The target is Protein C10 from Xenopus tropicalis: MSSLQRSAPASQNVSLPLEQVKEALGEVLNALQSPTGSARLEEARENSGNDLGKVLQLLLPAAVQIQQEVLQNYGFSPDGEGVLRFARLVKSYESQDPEIAAMSSKLKSFFLPPLPLPPHAGLSAPSS

The starting binder is a nanobody: QGQLVESGGGLVQPGGSLRLSCADAGSDPVTFLMGWYRQAPGKERELVARIDINGIIAYADFVKGRFTISRDNAKSTLYLQMNSLKPEDTAMYYCAKTVLHDGLDFEDYWGQGTRVTVSA

Folding the sequences together gives this model.
Amino acid sequence: MSSLQRSAPASQNVSLPLEQVKEALGEVLNALQSPTGSARLEEARENSGNDLGKVLQLLLPAAVQIQQEVLQNYGFSPDGEGVLRFARLVKSYESQDPEIAAMSSKLKSFFLPPLPLPPHAGLSAPSS
Amino acid sequence: QGQLVESGGGLVQPGGSLRLSCADAGSDPVTFLMGWYRQAPGKERELVARIDINGIIAYADFVKGRFTISRDNAKSTLYLQMNSLKPEDTAMYYCAKTVLHDGLDFEDYWGQGTRVTVSA
Repeated sequence: MSSLQRSAPASQNVSLPLEQVKEALGEVLNALQSPTGSARLEEARENSGNDLGKVLQLLLPAAVQIQQEVLQNYGFSPDGEGVLRFARLVKSYESQDPEIAAMSSKLKSFFLPPLPLPPHAGLSAPSS
Repeated sequence: QGQLVESGGGLVQPGGSLRLSCADAGSDPVTFLMGWYRQAPGKERELVARIDINGIIAYADFVKGRFTISRDNAKSTLYLQMNSLKPEDTAMYYCAKTVLHDGLDFEDYWGQGTRVTVSA
């Protein structure tokens, strides 16, 4: 049995064609919006309360976990490095493909807090 | 923004041990990934060990159980315990982290490195 642990050329081998990146991005979005994925994200948001820093600290690990479960089917490592490499690969195609740019924008919205800092809470309330 | 300072390098004999430390003086809200990398003279920088935001650890194949990465959140410090050191482990060892900004914008930060020399 060979002791070489390389099923593909060196560690730079995750270089998907644009159409496969688009497919993977669609599958990631589907997973995040699925009943299971959205419930995991909603739980993270609820456990954060109104603390914006806590939202990022709880939401981000959950979103990373959902993404890595999909991305390992595309040859990415099953940890945050895989998510990171995918994000950078998507960014490399954003200027070339308006659909990838739109899908990437939608993906980014899952990392935004569900309630931005209220513009009027505790300082002044609008009369209307 | 993220400021990383490595320490713990030095000269050791084969079979010896070192513990590298990486103090993270930064106040970044989200550290996405942290790890140790090394670069021997004339070679490209390579992964040694990494730990992600969910605590999932990956080691390079050459580690073969000899090194252990760990993180002390109270001290904002990343460690690399290196045991059974070999001459081929001689390199500059770098701490690195990747920070996530809004919009999935990842930024890498590198320390200055600490030298490890393994020789008889």

The site is mostly helical. The target's Leu56, Leu60, Val64, Leu84 and Phe111 offer hydrophobic surface, alongside acidic Asp79 and Glu81 and basic Arg88 and Lys91. All three nanobody binding loops, CDR1 to CDR3, reach it. Numbering runs sequentially along each chain, without an antibody scheme. All structures and outcomes here are computed predictions, untested by experiment.

## Round 1: Positions 52, 53 and 106

What does Asp52→Tyr/Ile53→Phe/Phe106→Val do across CDR2 and CDR3?

Result: A predicted loss, so the start remains the running best. Tyr52 removes a negative charge beside the target's Asp79, but Phe53 touches only Pro61, where isoleucine also reached Leu60 and Val64. Val106 trades the target's Ala87 for Arg88. The binder also shifts, and no single replacement can take the blame.

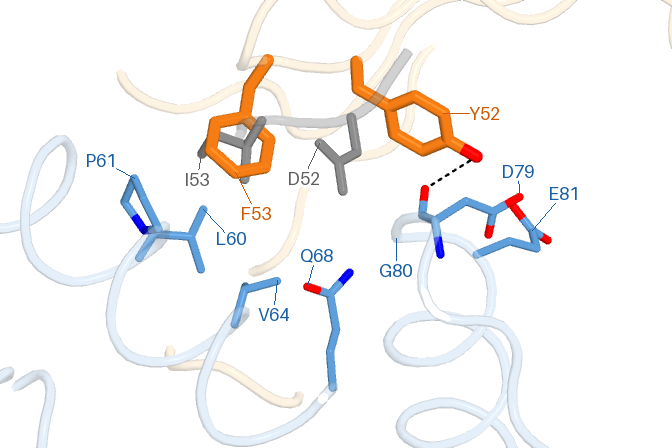
Asp52→Tyr/Ile53→Phe, with old side chains gray, new ones orange, and target residues including Leu60, Pro61 and Asp79 blue. These views use one predicted model apiece and draw its polar contacts as dashes; some don't hold up in repeat predictions, and the text doesn't count them.

## Round 2: Position 56

Does Ile56→Thr in CDR2 make a difference?

Result: The prediction is essentially unchanged, and Ile56 stays. Both side chains rest against the target's Asp79, suggesting that this contact tolerates a smaller, polar residue.

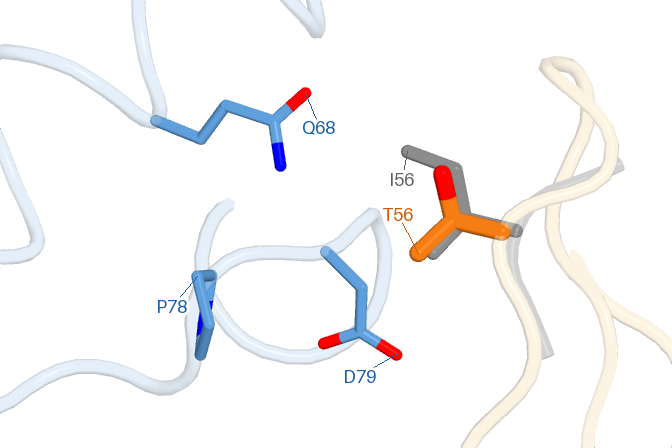
Ile56→Thr near the target's Pro78 and Asp79.

## Round 3: Position 33

How does Leu33→Glu fare in CDR1?

Result: This is expected to be a weaker binder and is dropped. Leucine lies against the target's Glu81. Glutamate adds a hydrogen bond to that residue's backbone, but brings negative charge close to both Asp79 and Glu81. Repulsion probably outweighs the new bond.

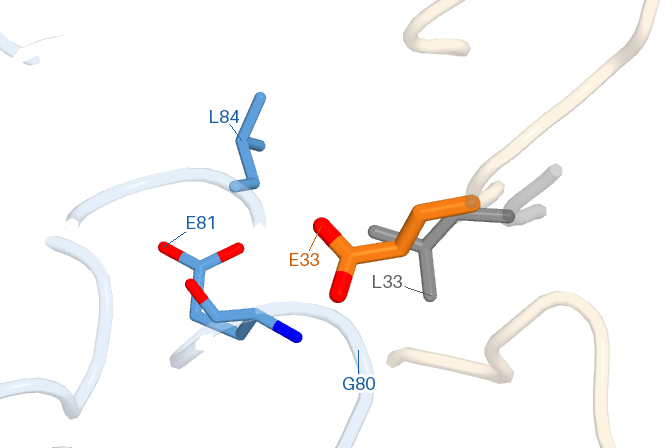
Leu33→Glu with the target's Gly80, Glu81 and Leu84.

## Round 4: Position 29

What comes of an aromatic ring in CDR1, through Pro29→Phe?

Result: No clear predicted change, so Pro29 remains. Proline only grazes the target's Gln57, and the larger phenylalanine finds no lasting partner.

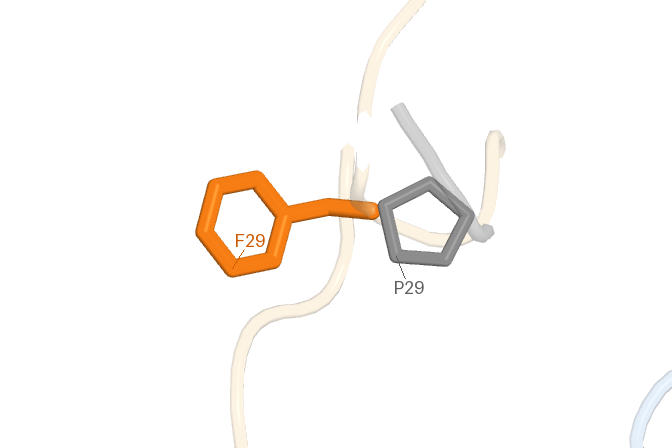
Pro29→Phe, with the old binder overlaid on the new pose and no target residue near enough to draw.

## Round 5: Position 106

What happens with Phe106→Ile alone in CDR3?

Result: A poorer predicted binder, which is set aside. Phenylalanine contacts the target's Leu84 and Ala87, whereas isoleucine, like valine earlier, meets Leu84 and Arg88. A flat ring may fit this stretch of helix better than a branched chain.

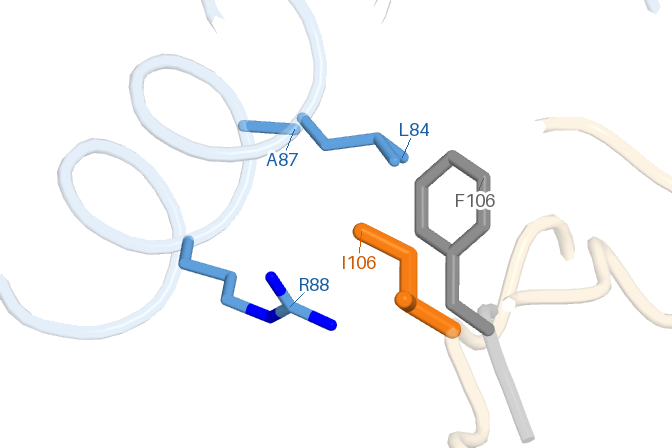
Phe106→Ile beside the target's Leu84, Ala87 and Arg88.

## Round 6: Position 100

How does the design respond to Leu100→Phe in CDR3?

Result: A predicted gain makes this the running best. Leucine touches only the target's Leu60, while phenylalanine spans Leu56, Leu60 and Phe111 as the binder repositions. Broader hydrophobic contact is a plausible cause, though it may owe as much to the new pose as to the ring.

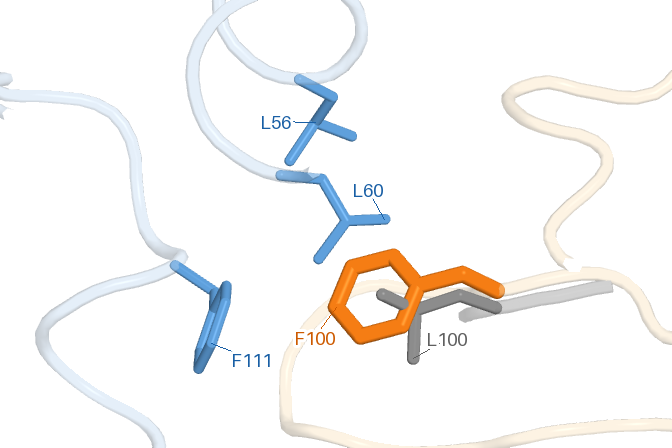
Leu100→Phe among the target's Leu56, Leu60 and Phe111.

## Round 7: Position 102

Does lengthening a CDR3 acid with Asp102→Glu matter?

Result: There is a slight predicted gain, and Glu102 is carried forward. Neither residue holds a steady contact with the target. The pose moves and the binder's Leu104 leaves the target's Leu107 and Phe111, so the contacts do not explain the improvement.

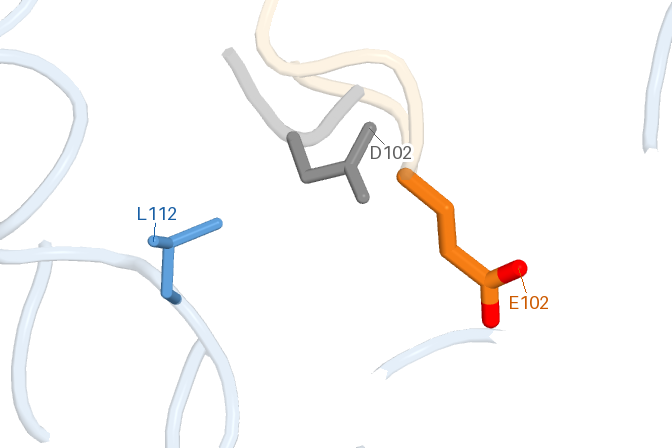
Asp102→Glu with the target's Leu112.

## Round 8: Position 32

What follows from Phe32→Val in CDR1?

Result: Predicted binding holds level, and the running best keeps Phe32. The ring touches the target's Leu60, Val64, Gly80, Val83 and Leu84, of which valine retains only Leu84. Binder neighbours may compensate, as Val30 picks up the target's Leu60 and Leu33 reaches its Leu84.

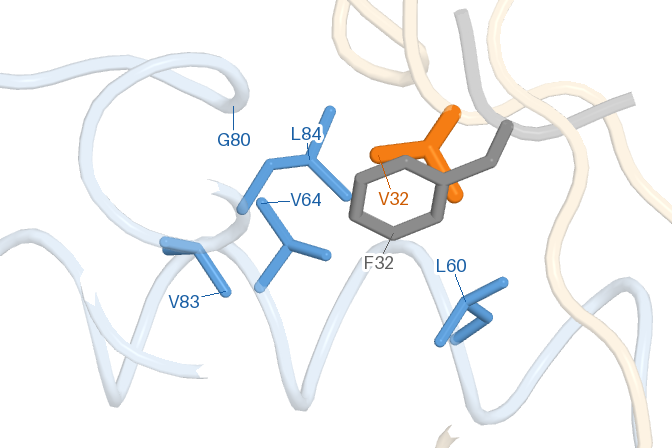
Phe32→Val with target residues including Leu60, Val64 and Leu84.

## Round 9: Positions 56, 101 and 106

What is the effect of Ile56→Thr/His101→Thr/Phe106→Tyr in CDR2 and CDR3?

Result: The prediction is about the same, and none is adopted. Thr56 still meets the target's Asp79, and binder position 101 has no stable contact either way. Tyr106 preserves phenylalanine's contacts with the target's Leu84 and Ala87, consistent with an aromatic preference, although it is not tested alone.

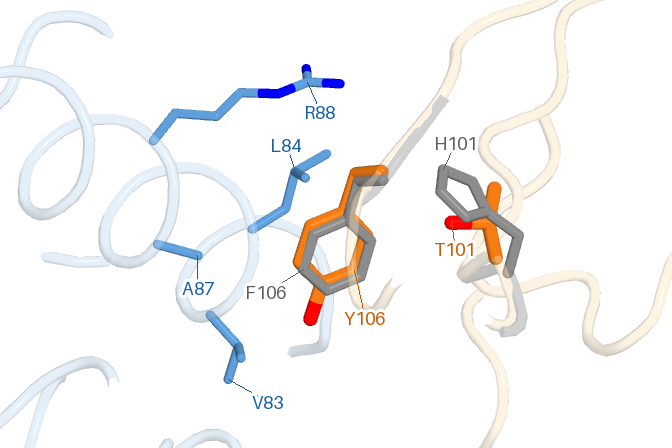
Phe106→Tyr/His101→Thr with target residues including Leu84 and Ala87.

## Round 10: Position 54

How does Asn54→Leu play out in CDR2?

Result: The design is expected to be a weaker binder, so Asn54 stays. Asparagine touches the target's Pro61 and Gln65 and hydrogen bonds to the Pro61 backbone. Leucine keeps the packing and adds Val64, but its side chain cannot make that bond, which seems the more valuable interaction.

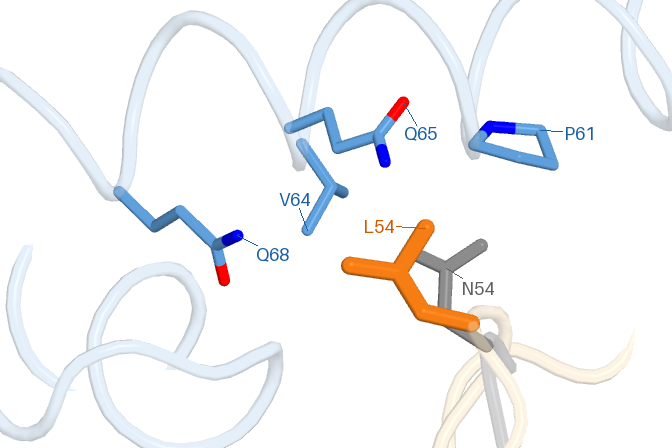
Asn54→Leu beside the target's Pro61, Val64 and Gln65.

## Round 11: Position 30

Where does Val30→Tyr in CDR1 leave the design?

Result: With a slight predicted loss, so valine is retained. Both residues contact the target's Leu56 and Gln57, and tyrosine adds a hydrogen bond to the Gly53 backbone. However, the binder's Phe100 loses touch with Leu56, which may offset that bond.

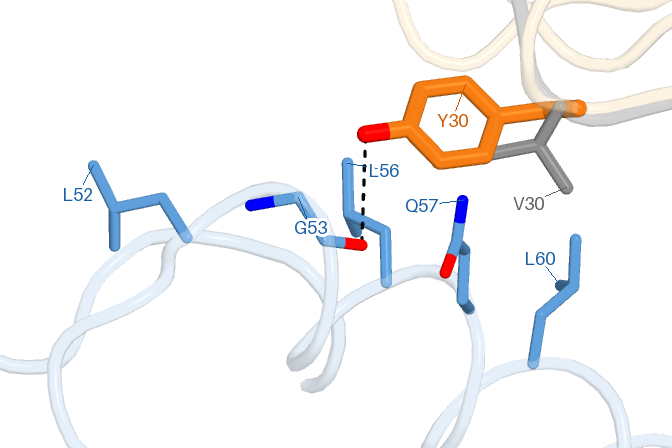
Val30→Tyr near the target's Gly53, Leu56 and Gln57.

## Round 12: Positions 32, 33 and 103

What does Phe32→Leu/Leu33→Gln/Gly103→Asp do in CDR1 and CDR3?

Result: This is a better predicted binder, and all three enter the running best. Of the ring's target contacts, Leu32 keeps just Gly80, while Asp103, like glycine, has no steady partner. Gln33 maintains leucine's contact with the target's Glu81 and adds hydrogen bonds to its backbone and side chain. A neutral amide beside these acids is an appealing explanation, but its contribution is not isolated.

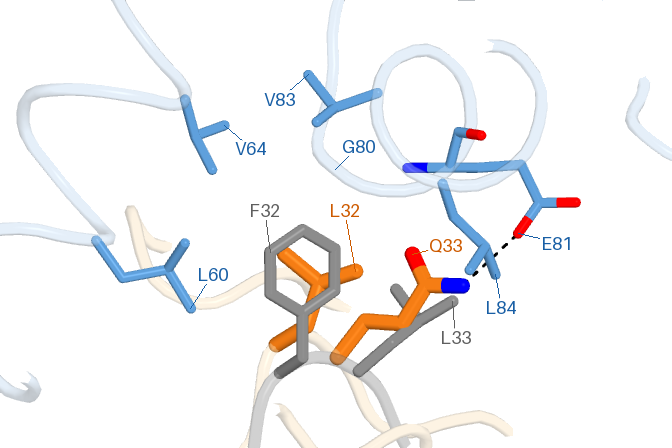
Phe32→Leu/Leu33→Gln with target residues including Gly80, Glu81 and Leu84.

## Round 13: Position 100 again

What happens when Phe100→Leu restores the original CDR3 residue?

Result: The prediction hardly moves, and Phe100 stays. Both side chains now reach the target's Leu60 and Phe111. Leucine missed Phe111 in the starting design, so covering this patch may matter more than having a ring.

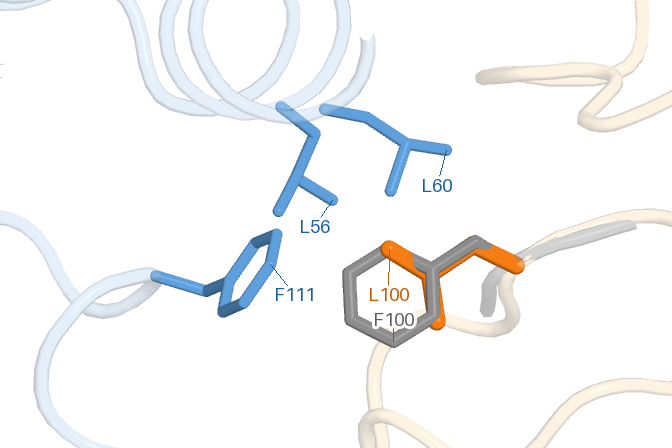
Phe100→Leu with the target's Leu56, Leu60 and Phe111.

## Round 14: Positions 29, 33 and 56

How does Pro29→Phe/Gln33→Glu/Ile56→Thr fare across CDR1 and CDR2?

Result: A slightly poorer predicted binder, which is not kept. The pose shifts, and Phe29 lacks the backbone hydrogen bond that Pro29 now makes to the target's Gln57. Glu33 loses the bond to the target's Glu81 side chain and puts like charge near Asp79 and Glu81, while Thr56 still touches Asp79. Repulsion would fit round 3, though the three effects cannot be separated.

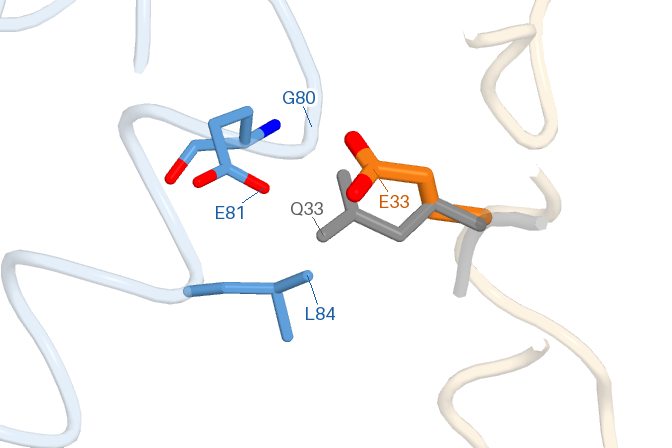
Gln33→Glu beside the target's Gly80, Glu81 and Leu84.

## What this target wants

The best design comes from round 12 and carries Phe32→Leu/Leu33→Gln/Leu100→Phe/Asp102→Glu/Gly103→Asp. It is a far better predicted binder than the start, with a confidently modelled interface.

Its sequence is: QGQLVESGGGLVQPGGSLRLSCADAGSDPVTLQMGWYRQAPGKERELVARIDINGIIAYADFVKGRFTISRDNAKSTLYLQMNSLKPEDTAMYYCAKTVFHEDLDFEDYWGQGTRVTVSA

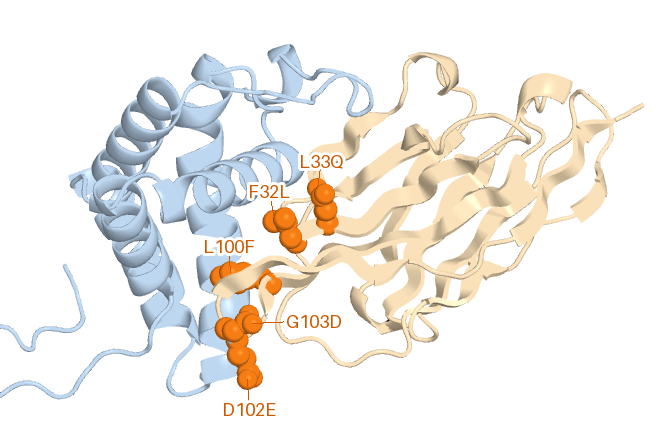
The final complex, with the target pale blue, the binder pale orange and side chains that differ from the start as orange spheres.

The predictions favor hydrophobic side chains at binder positions 30, 53 and 100 around the target's Leu60, with phenylalanine or leucine at 100 reaching Phe111. At binder position 106 they favor an aromatic ring against the target's Leu84 and Ala87, while position 32 can be smaller.

Neutral amides appear to suit the polar contacts: Asn54 for the target's Pro61 backbone and Gln33 for its Glu81. The binder's Arg50, Asp105 and Asp108 form modelled salt bridges with the target's Asp79, Lys91 and Arg88, respectively, though none is varied here.

In the binder, the predictions argue against an acid at 33, a branched aliphatic residue at 106, leucine at 54 and, more mildly, tyrosine at 30.